# Exploring a minibinder for an Asp23/Gls24 family protein

The surface this binder covers has three parts: an exposed β-strand that ends in acidic residues, a hydrophobic patch where a loop runs into a helix, and the C-terminal tail. They belong to an Asp23/Gls24 family envelope stress response protein. The 86-residue minibinder lays its first strand alongside the target's strand, while its first and third helices reach over the patch and toward the tail.

Every structure and outcome here is a computer prediction, unconfirmed by experiment.

Target sequence: MSSDAAPAPDAAEAIASATLAVAGVSALHAGVVGEVATYLPGRRVNGVRLRDDSCEVHIVLEWGSPVVATADDVRTAIEPLVDVPVHVTVEDVAGPGDTL

Starting binder: SNYVIVWRKEMDKLFGVAIKIAANTDSEEIKREAAELYAALQKEFKAYKNPDNPDEVIIPEKSNLDEIVRKYKELEKRHKELKAAQ

This is the structural model for those sequences.
């Protein structure tokens, strides 16, 4: 559990993978204009923004998922991967509000 | 610091579910429950609206939001079951 943090070049990818593995998370979300991303050589990780003093993760929830509990599960999954506070933002809720 | 930011537009999706169920049921019990969930959500929205940015709702760990969402999911299931029995 401890010390299994991803290597430094892949931290954003490890964060994204851990987030997507959380039950209730449908996707990562890059923000309204794509502003929430981490840029790596030859690729971009959407929905993860690493700052000196925080880690932002922006997600799309699955319909009917608990909001607070899912955000807490995301935070818990990411905390061993970073050394800064984790902030979770729900950008969208995926699903079938239209099928009722 | 344990909180989650939710955009107001996403809270509005839950309001819409209650309205759609109430409009599409003949059951007075389901109409009443939809109205109760609508009022409960309105209370949470008002309690946690960010005064500095009205498009944000800052949901603390102690909020009732997850219980309200669970009840919406159960009401939605009961509504669909009742409709299928017709």
């Amino acid at each position: 559990m401890s010390s299994d943090a991803a290597p430094a070049p892949d931290a954003a990818e490890a964060i994204a993978s851990a987030t997507l593995a959380v039950a209730g998370v449908s996707a990562l979300h890059a923000g309204v204009v794509g502003e929430v991303a981490t840029y790596l050589p030859g690729r971009r990780v959407n929905g993860v923004r690493l700052r000196d003093d925080s880690c932002e993760v922006h997600i799309v929830l699955e319909w009917g998922s608990p909001v607070v509990a899912t955000a807490d599960d995301v935070r818990t999954a990411i905390e061993p991967l970073v050394d800064v506070p984790v902030h979770v933002t729900v950008e969208d809720v995926a699903g079938p509000g239209d099928t009722l | 610091s344990n909180y989650v930011i939710v955009w107001r537009k996403e809270m509005d999706k839950l309001f819409g579910v209650a309205i759609k169920i109430a409009a599409n049921t003949d059951s007075e019990e389901i109409k009443r429950e939809a109205a109760e969930l609508y009022a409960a959500l309105q209370k949470e929205f008002k309690a946690y609206k960010n005064p500095d940015n009205p498009d944000e709702v800052i949901i603390p760990e102690k909020s009732n939001l997850d219980e309200i969402v669970r009840k919406y999911k159960e009401l939605e299931k009961r509504h669909k079951e009742l409709k299928a029995a017709q």

Each round makes one or two substitutions in the working design, meaning the best-ranked binder so far, and compares the variant with it. Substituted positions always belong to the binder.

## Round 1: H79V

H79, in the binder's third helix, has no consistent contact with the target. Would valine here change how strongly the binder holds on?

Prediction: Yes, it binds more strongly. V79 rests against L100, the target's last residue, and a small hydrophobic side chain probably suits that leucine better than polar histidine does. H79V enters the working design.

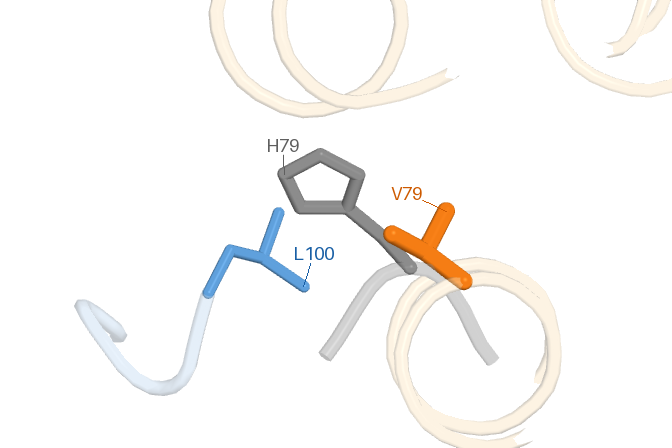
H79V beside target L100, with the old side chain in gray, the new one in orange and target residues in blue. Here and below, any dashes link polar atoms that lie close in one sampled model; a bond that most other predictions lack is treated as absent in the text.

## Round 2: K20N

In the working design, K20 on the first helix only grazes D98 and L100 in the target's tail. How does asparagine alter recognition of the target?

Prediction: Recognition worsens sharply. The variant has no reliable placement on the target, so its contacts cannot be read. Losing a long, positive side chain near an acidic tail may contribute. K20 stays.

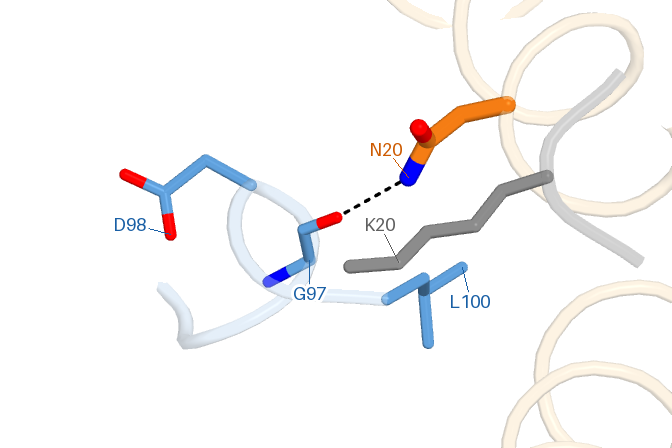
K20N with target residues G97, D98 and L100.

## Round 3: K20S

The same lysine, lightly touching target D98 and L100, now becomes serine. Is that beneficial, detrimental or neutral?

Prediction: Detrimental. S20 still brushes both residues, so the contacts alone do not explain the drop. Serine and asparagine both lack lysine's reach and charge, which suggests that one or both properties matter. The working design keeps K20.

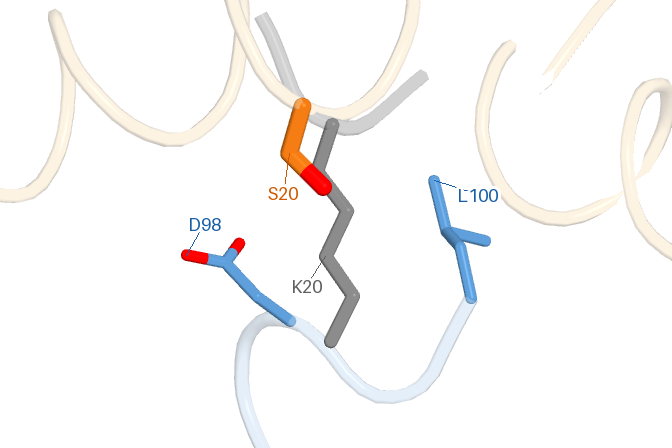
K20S with target residues D98 and L100.

## Round 4: I5N/I21W

I5, in the first strand, forms backbone hydrogen bonds with target V88 and V90 and leans on T89. I21, in the first helix, just reaches target L100. Would asparagine at 5 and tryptophan at 21 make any difference to binding?

Prediction: Yes, binding is much weaker, and no dependable complex emerges. Asparagine is a poor strand former and might unsettle the pairing, while tryptophan might crowd the tail. Their effects cannot be separated, and neither is kept.

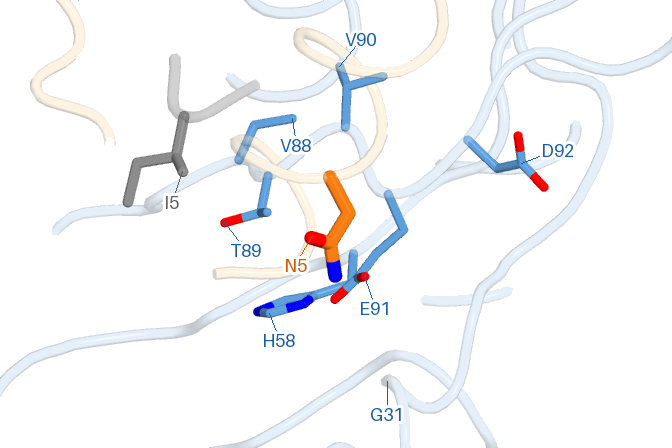
I5N laid onto the working design's pose, with target residues including V88, T89 and V90.

## Round 5: K83Y

K83, late in the third helix, makes glancing contact with target L100. What does tyrosine here do to recognition?

Prediction: Recognition becomes much worse, and the binder's position is uncertain. So slight an original contact does little to explain this, though a bulky ring or the lost charge could be unwelcome beside the target's C-terminus. K83 remains.

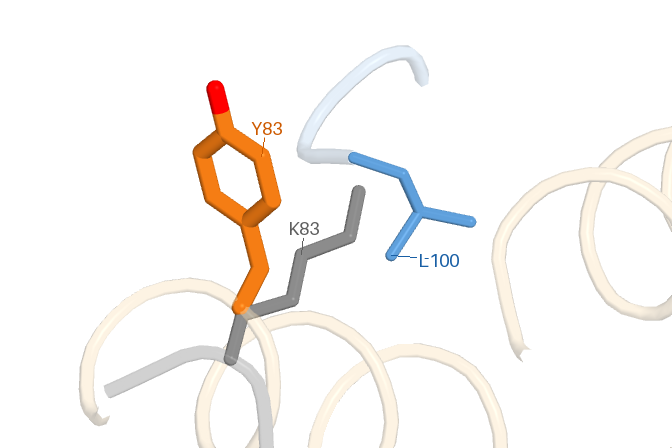
K83Y laid onto the working design's pose, beside target L100.

## Round 6: Y3Q/P60W

Y3, in the first strand, hydrogen-bonds through its backbone to target R75. P60, in the second strand, skims target V68. Which label fits glutamine at 3 with tryptophan at 60: beneficial, detrimental or neutral?

Prediction: Strongly detrimental. No trustworthy binding arrangement appears. Exchanging a compact, rigid proline for tryptophan could disturb the binder's fold, as could removing the tyrosine ring, but the pair does not reveal which matters. Both substitutions are dropped.

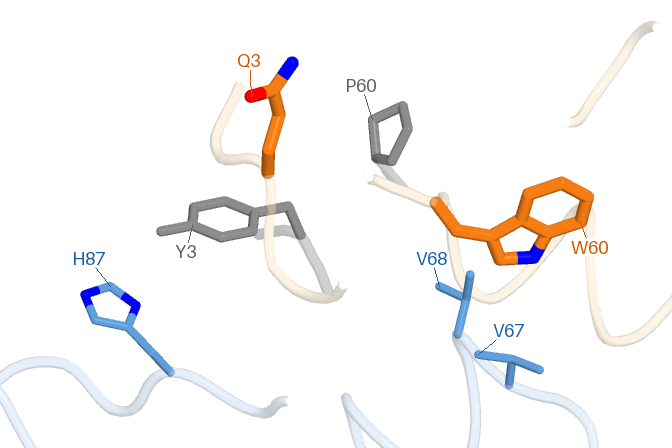
Y3Q/P60W laid onto the working design's pose, with target V67, V68 and H87.

## Round 7: W7K

W7, in the first strand, lies against target E91 and hydrogen-bonds to it. Would the binder bind any differently with lysine here?

Prediction: Yes, much more strongly. K7 lies along target T89, V90 and E91 and adds a backbone hydrogen bond with V90. Nearby, binder K9 gains contact with target D92, and binder K13 packs against target V93. Binder E10 shifts its packing from target E91 to V90, losing a hydrogen bond to V93 but escaping the like charge of D92.

The likely benefit is more complete strand pairing, together with a positive side chain beside an acidic stretch. W7K joins H79V in the working design.

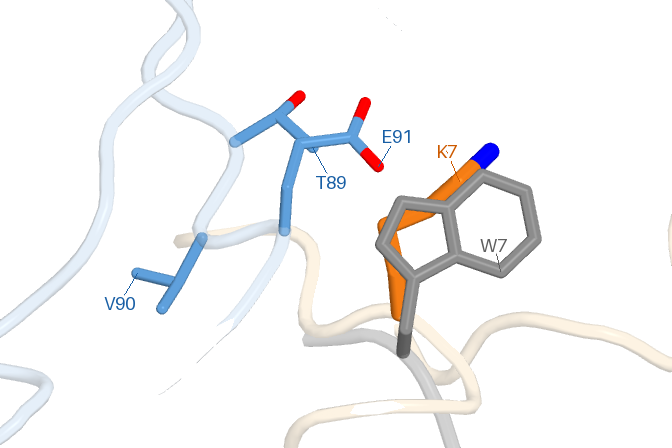
W7K with target residues T89, V90 and E91.

## Round 8: L65W

L65, in the third helix, sits against V67 in the target's hydrophobic patch. How does tryptophan affect recognition?

Prediction: Recognition deteriorates badly, leaving no credible placement for the binder. Tryptophan is also hydrophobic, so the trouble may be that its large, rigid ring does not fit the space leucine fills. L65 is retained.

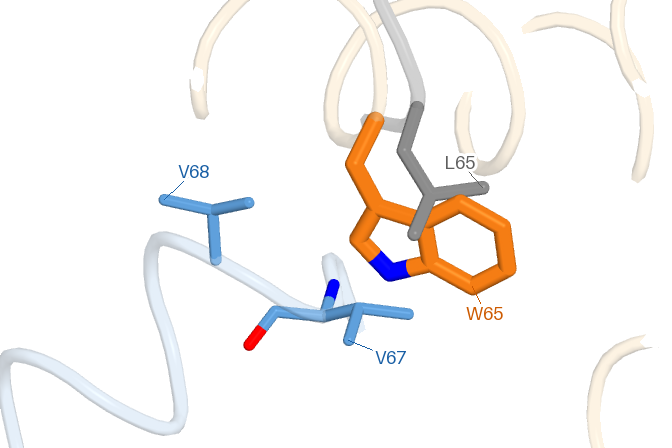
L65W laid onto the working design's pose, with target V67 and V68.

## Round 9: E10V/Y72Q

E10, in the first helix, contacts target V90, D92 and V93. Y72, in the third helix, rests on target W63. Is the combination of valine at 10 and glutamine at 72 beneficial, detrimental or neutral?

Prediction: Beneficial. Both new residues keep the old partners. Binder K7 gains a salt bridge with target E91, and binder I21 settles onto target L100. Binder K13 and V17 lose their packing against target V93 and P96, respectively.

Valine plausibly suits a site made of two valines and an aspartate better than glutamate does, but neither substitution can be credited alone. Both are carried forward.

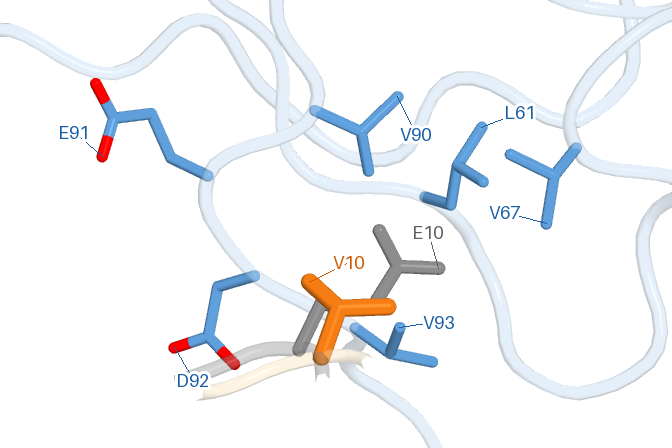
E10V with target residues including V90, D92 and V93.

## Round 10: I5L/I21V

Binder I5 pairs with target V88 and V90 and touches T89, while binder I21 now rests on target L100. Would leucine at 5 and valine at 21 change binding?

Prediction: No, binding is essentially the same. L5 preserves the strand contacts, and the shorter V21 only brushes L100. Binder Y3, L14 and K73 lose their respective contacts with target H87, W63 and G64. These modest hydrophobic swaps may be tolerated because the strand pairing survives. Neither is adopted.

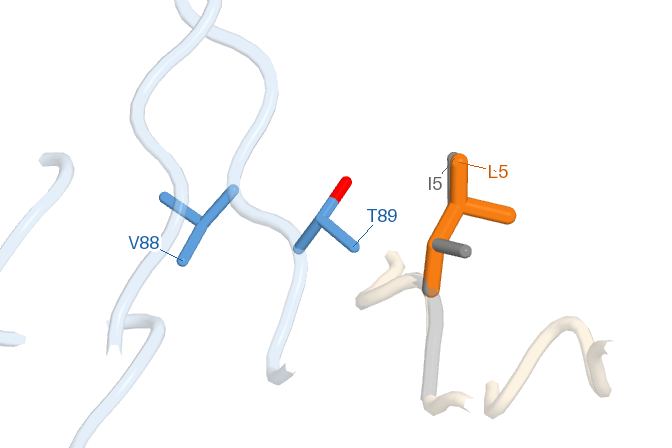
I5L with target residues V88 and T89.

## Round 11: K73G

K73, in the third helix, lies against G64 in the target's loop. How does removing its side chain alter recognition?

Prediction: Recognition is about unchanged. G73 has no lasting target contact, and binder L14 and E76 stop packing against target W63. These contacts seem to contribute little. With no gain, the working design keeps K73.

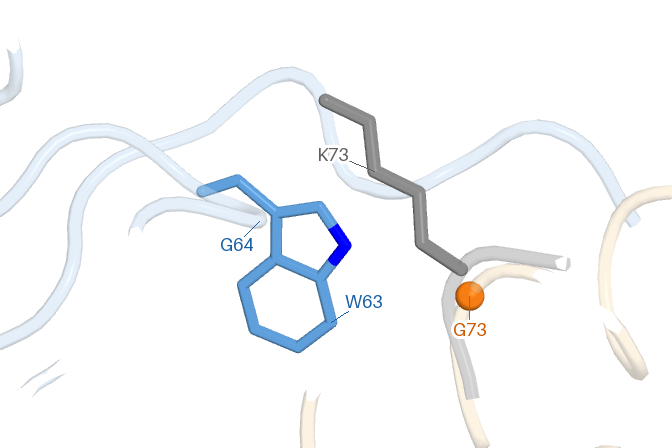
K73G with target residues W63 and G64.

## Round 12: K46E

K46 sits in the second helix and has no regular partner on the target. Is reversing its charge beneficial, detrimental or neutral?

Prediction: Neutral. E46 also stays clear of the target, which probably explains the indifference. Binder E76 loses its packing against target W63 at no evident cost. K46E is set aside.

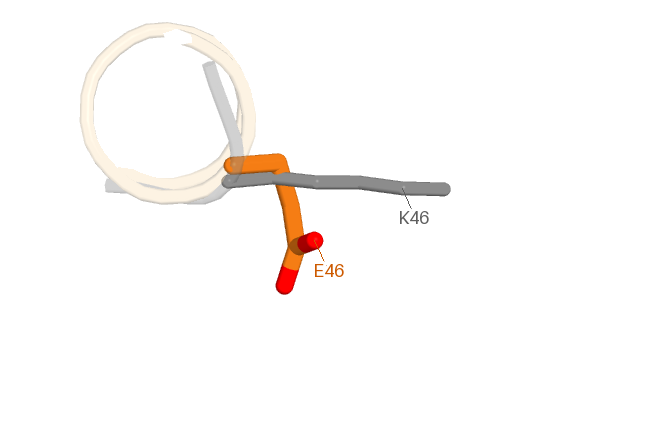
K46E, with no target residue close enough to be drawn.

## Round 13: Y3N

Binder Y3 now hydrogen-bonds to target H87, in addition to its backbone bond with target R75. Would asparagine leave binding any different?

Prediction: No, hardly at all. N3 keeps the R75 bond and loses the one to H87. Binder K83 gains a hydrogen bond to the backbone of target L100, while binder L14 leaves target W63. The tyrosine ring appears dispensable, perhaps because the backbone bond does not need it. Y3 stays.

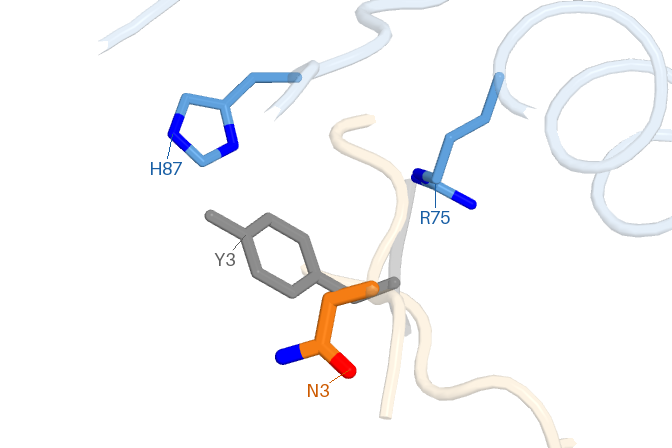
Y3N with target residues R75 and H87.

## Round 14: L65G

Binder L65, still nestled against target V67, becomes glycine. What happens to recognition?

Prediction: Recognition worsens greatly. G65 makes no stable target contact, and binder E76 loses both its hydrogen bond and its packing with target W63. Glycine probably leaves a hydrophobic gap and may loosen the helix. Together with L65W, this suggests a site that needs a medium-sized side chain. L65 is kept.

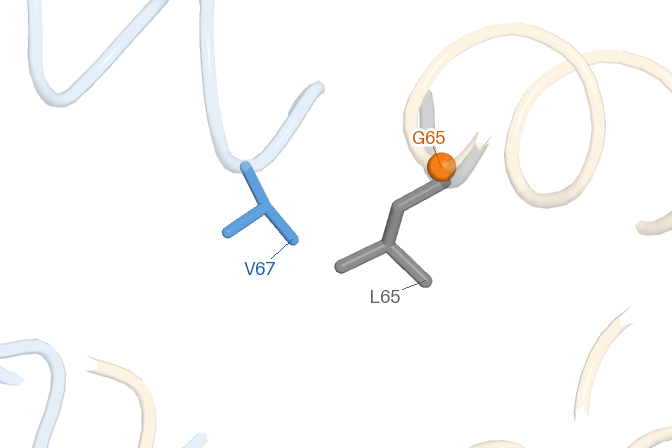
L65G beside target V67.

## Round 15: K9L

K9, in the first helix, lies against target D92 and forms a salt bridge with it. Does leucine count as beneficial, detrimental or neutral?

Prediction: Neutral. L9 still touches D92 but cannot pair with its charge. Target W63 also loses its contact with binder L14 and its hydrogen bond with binder E76. The salt bridge may be redundant, since binder K13 also pairs with target D92. K9 remains.

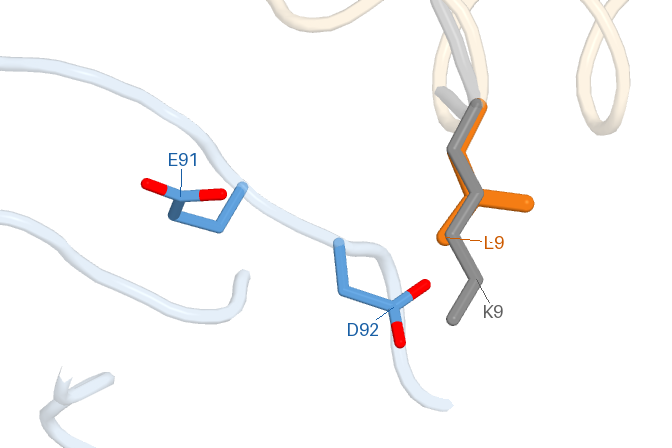
K9L with target residues E91 and D92.

## Round 16: K80E

K80, in the third helix, contacts target T99 and L100 and hydrogen-bonds to the T99 backbone. Would glutamate change the strength of binding?

Prediction: No, it stays about the same. E80 has no persistent target contact, and binder I21, N24 and V79 all lose their packing against target L100. The contacts do not explain why this costs so little, particularly after H79V, though the tail may be flexible enough to lie in several ways. K80E is not carried forward.

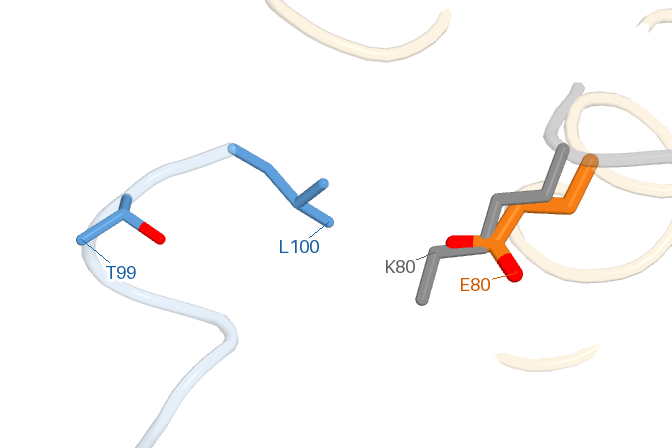
K80E with target residues T99 and L100.

## Round 17: K20R

Binder K20 now hydrogen-bonds to the backbone of target G97 and rests against target L100. How does arginine alter recognition?

Prediction: Recognition is essentially unchanged. R20 trades those contacts for a salt bridge with target D98. Binder K83 gains a hydrogen bond to the target's L100 backbone, and binder E76 stops packing against target W63. Unlike asparagine and serine, arginine preserves length and positive charge, which may be why it is tolerated. K20 stays.

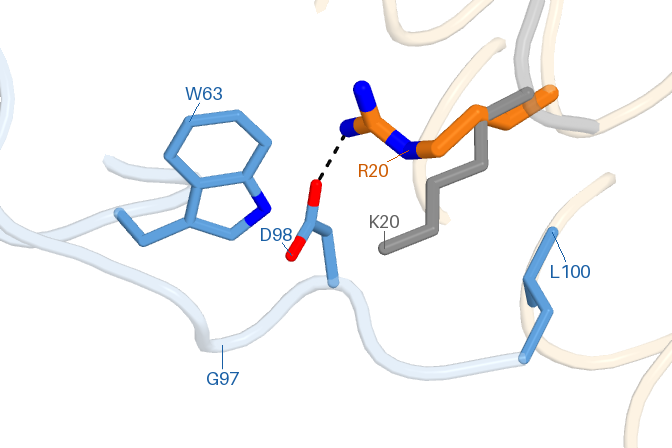
K20R with target residues W63, G97, D98 and L100.

## The final design: W7K/E10V/Y72Q/H79V

The best design in the series combines the substitutions from rounds 1, 7 and 9. It ranks far above the starting binder, and its interface is predicted with confidence.

Final binder: SNYVIVKRKVMDKLFGVAIKIAANTDSEEIKREAAELYAALQKEFKAYKNPDNPDEVIIPEKSNLDEIVRKQKELEKRVKELKAAQ

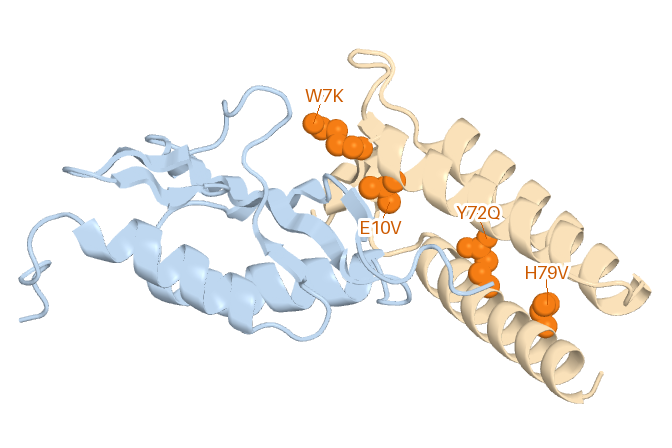
The final complex, with the target in pale blue, the binder in pale orange and the side chains that differ from the start as orange spheres.

## What this target wants from a binder

The predictions favor a well-paired strand with positive charge at its end. Binder I5 and K7 make backbone hydrogen bonds along target V88 to V90. Isoleucine or leucine serves at position 5, and lysine in place of tryptophan at 7 gives the largest predicted gain. Binder K7, K9 and K13 meet the acidic target residues E91 and D92, although the charge at 9 is dispensable. Valine at 10, against target V90 and V93, is favored jointly with glutamine at 72, against target W63.

At the hydrophobic patch, the predictions favor leucine at 65 against target V67. Binder V4 and D66 also cover this area, with D66 hydrogen-bonding to the backbone at the start of the target's helix, but neither is varied here. Near the tail, the preferences are a long, positive side chain at 20, valine over histidine at 79, and lysine over tyrosine at 83. Individual tail contacts are a less certain guide, since several can vanish with little predicted effect.

The changes to avoid are glycine or tryptophan at 65, short neutral residues at 20, tyrosine at 83, and the pairs I5N/I21W and Y3Q/P60W. Positions 3, 9, 46, 73 and 80 appear to offer more freedom, each accepting a very different side chain with about the same predicted binding.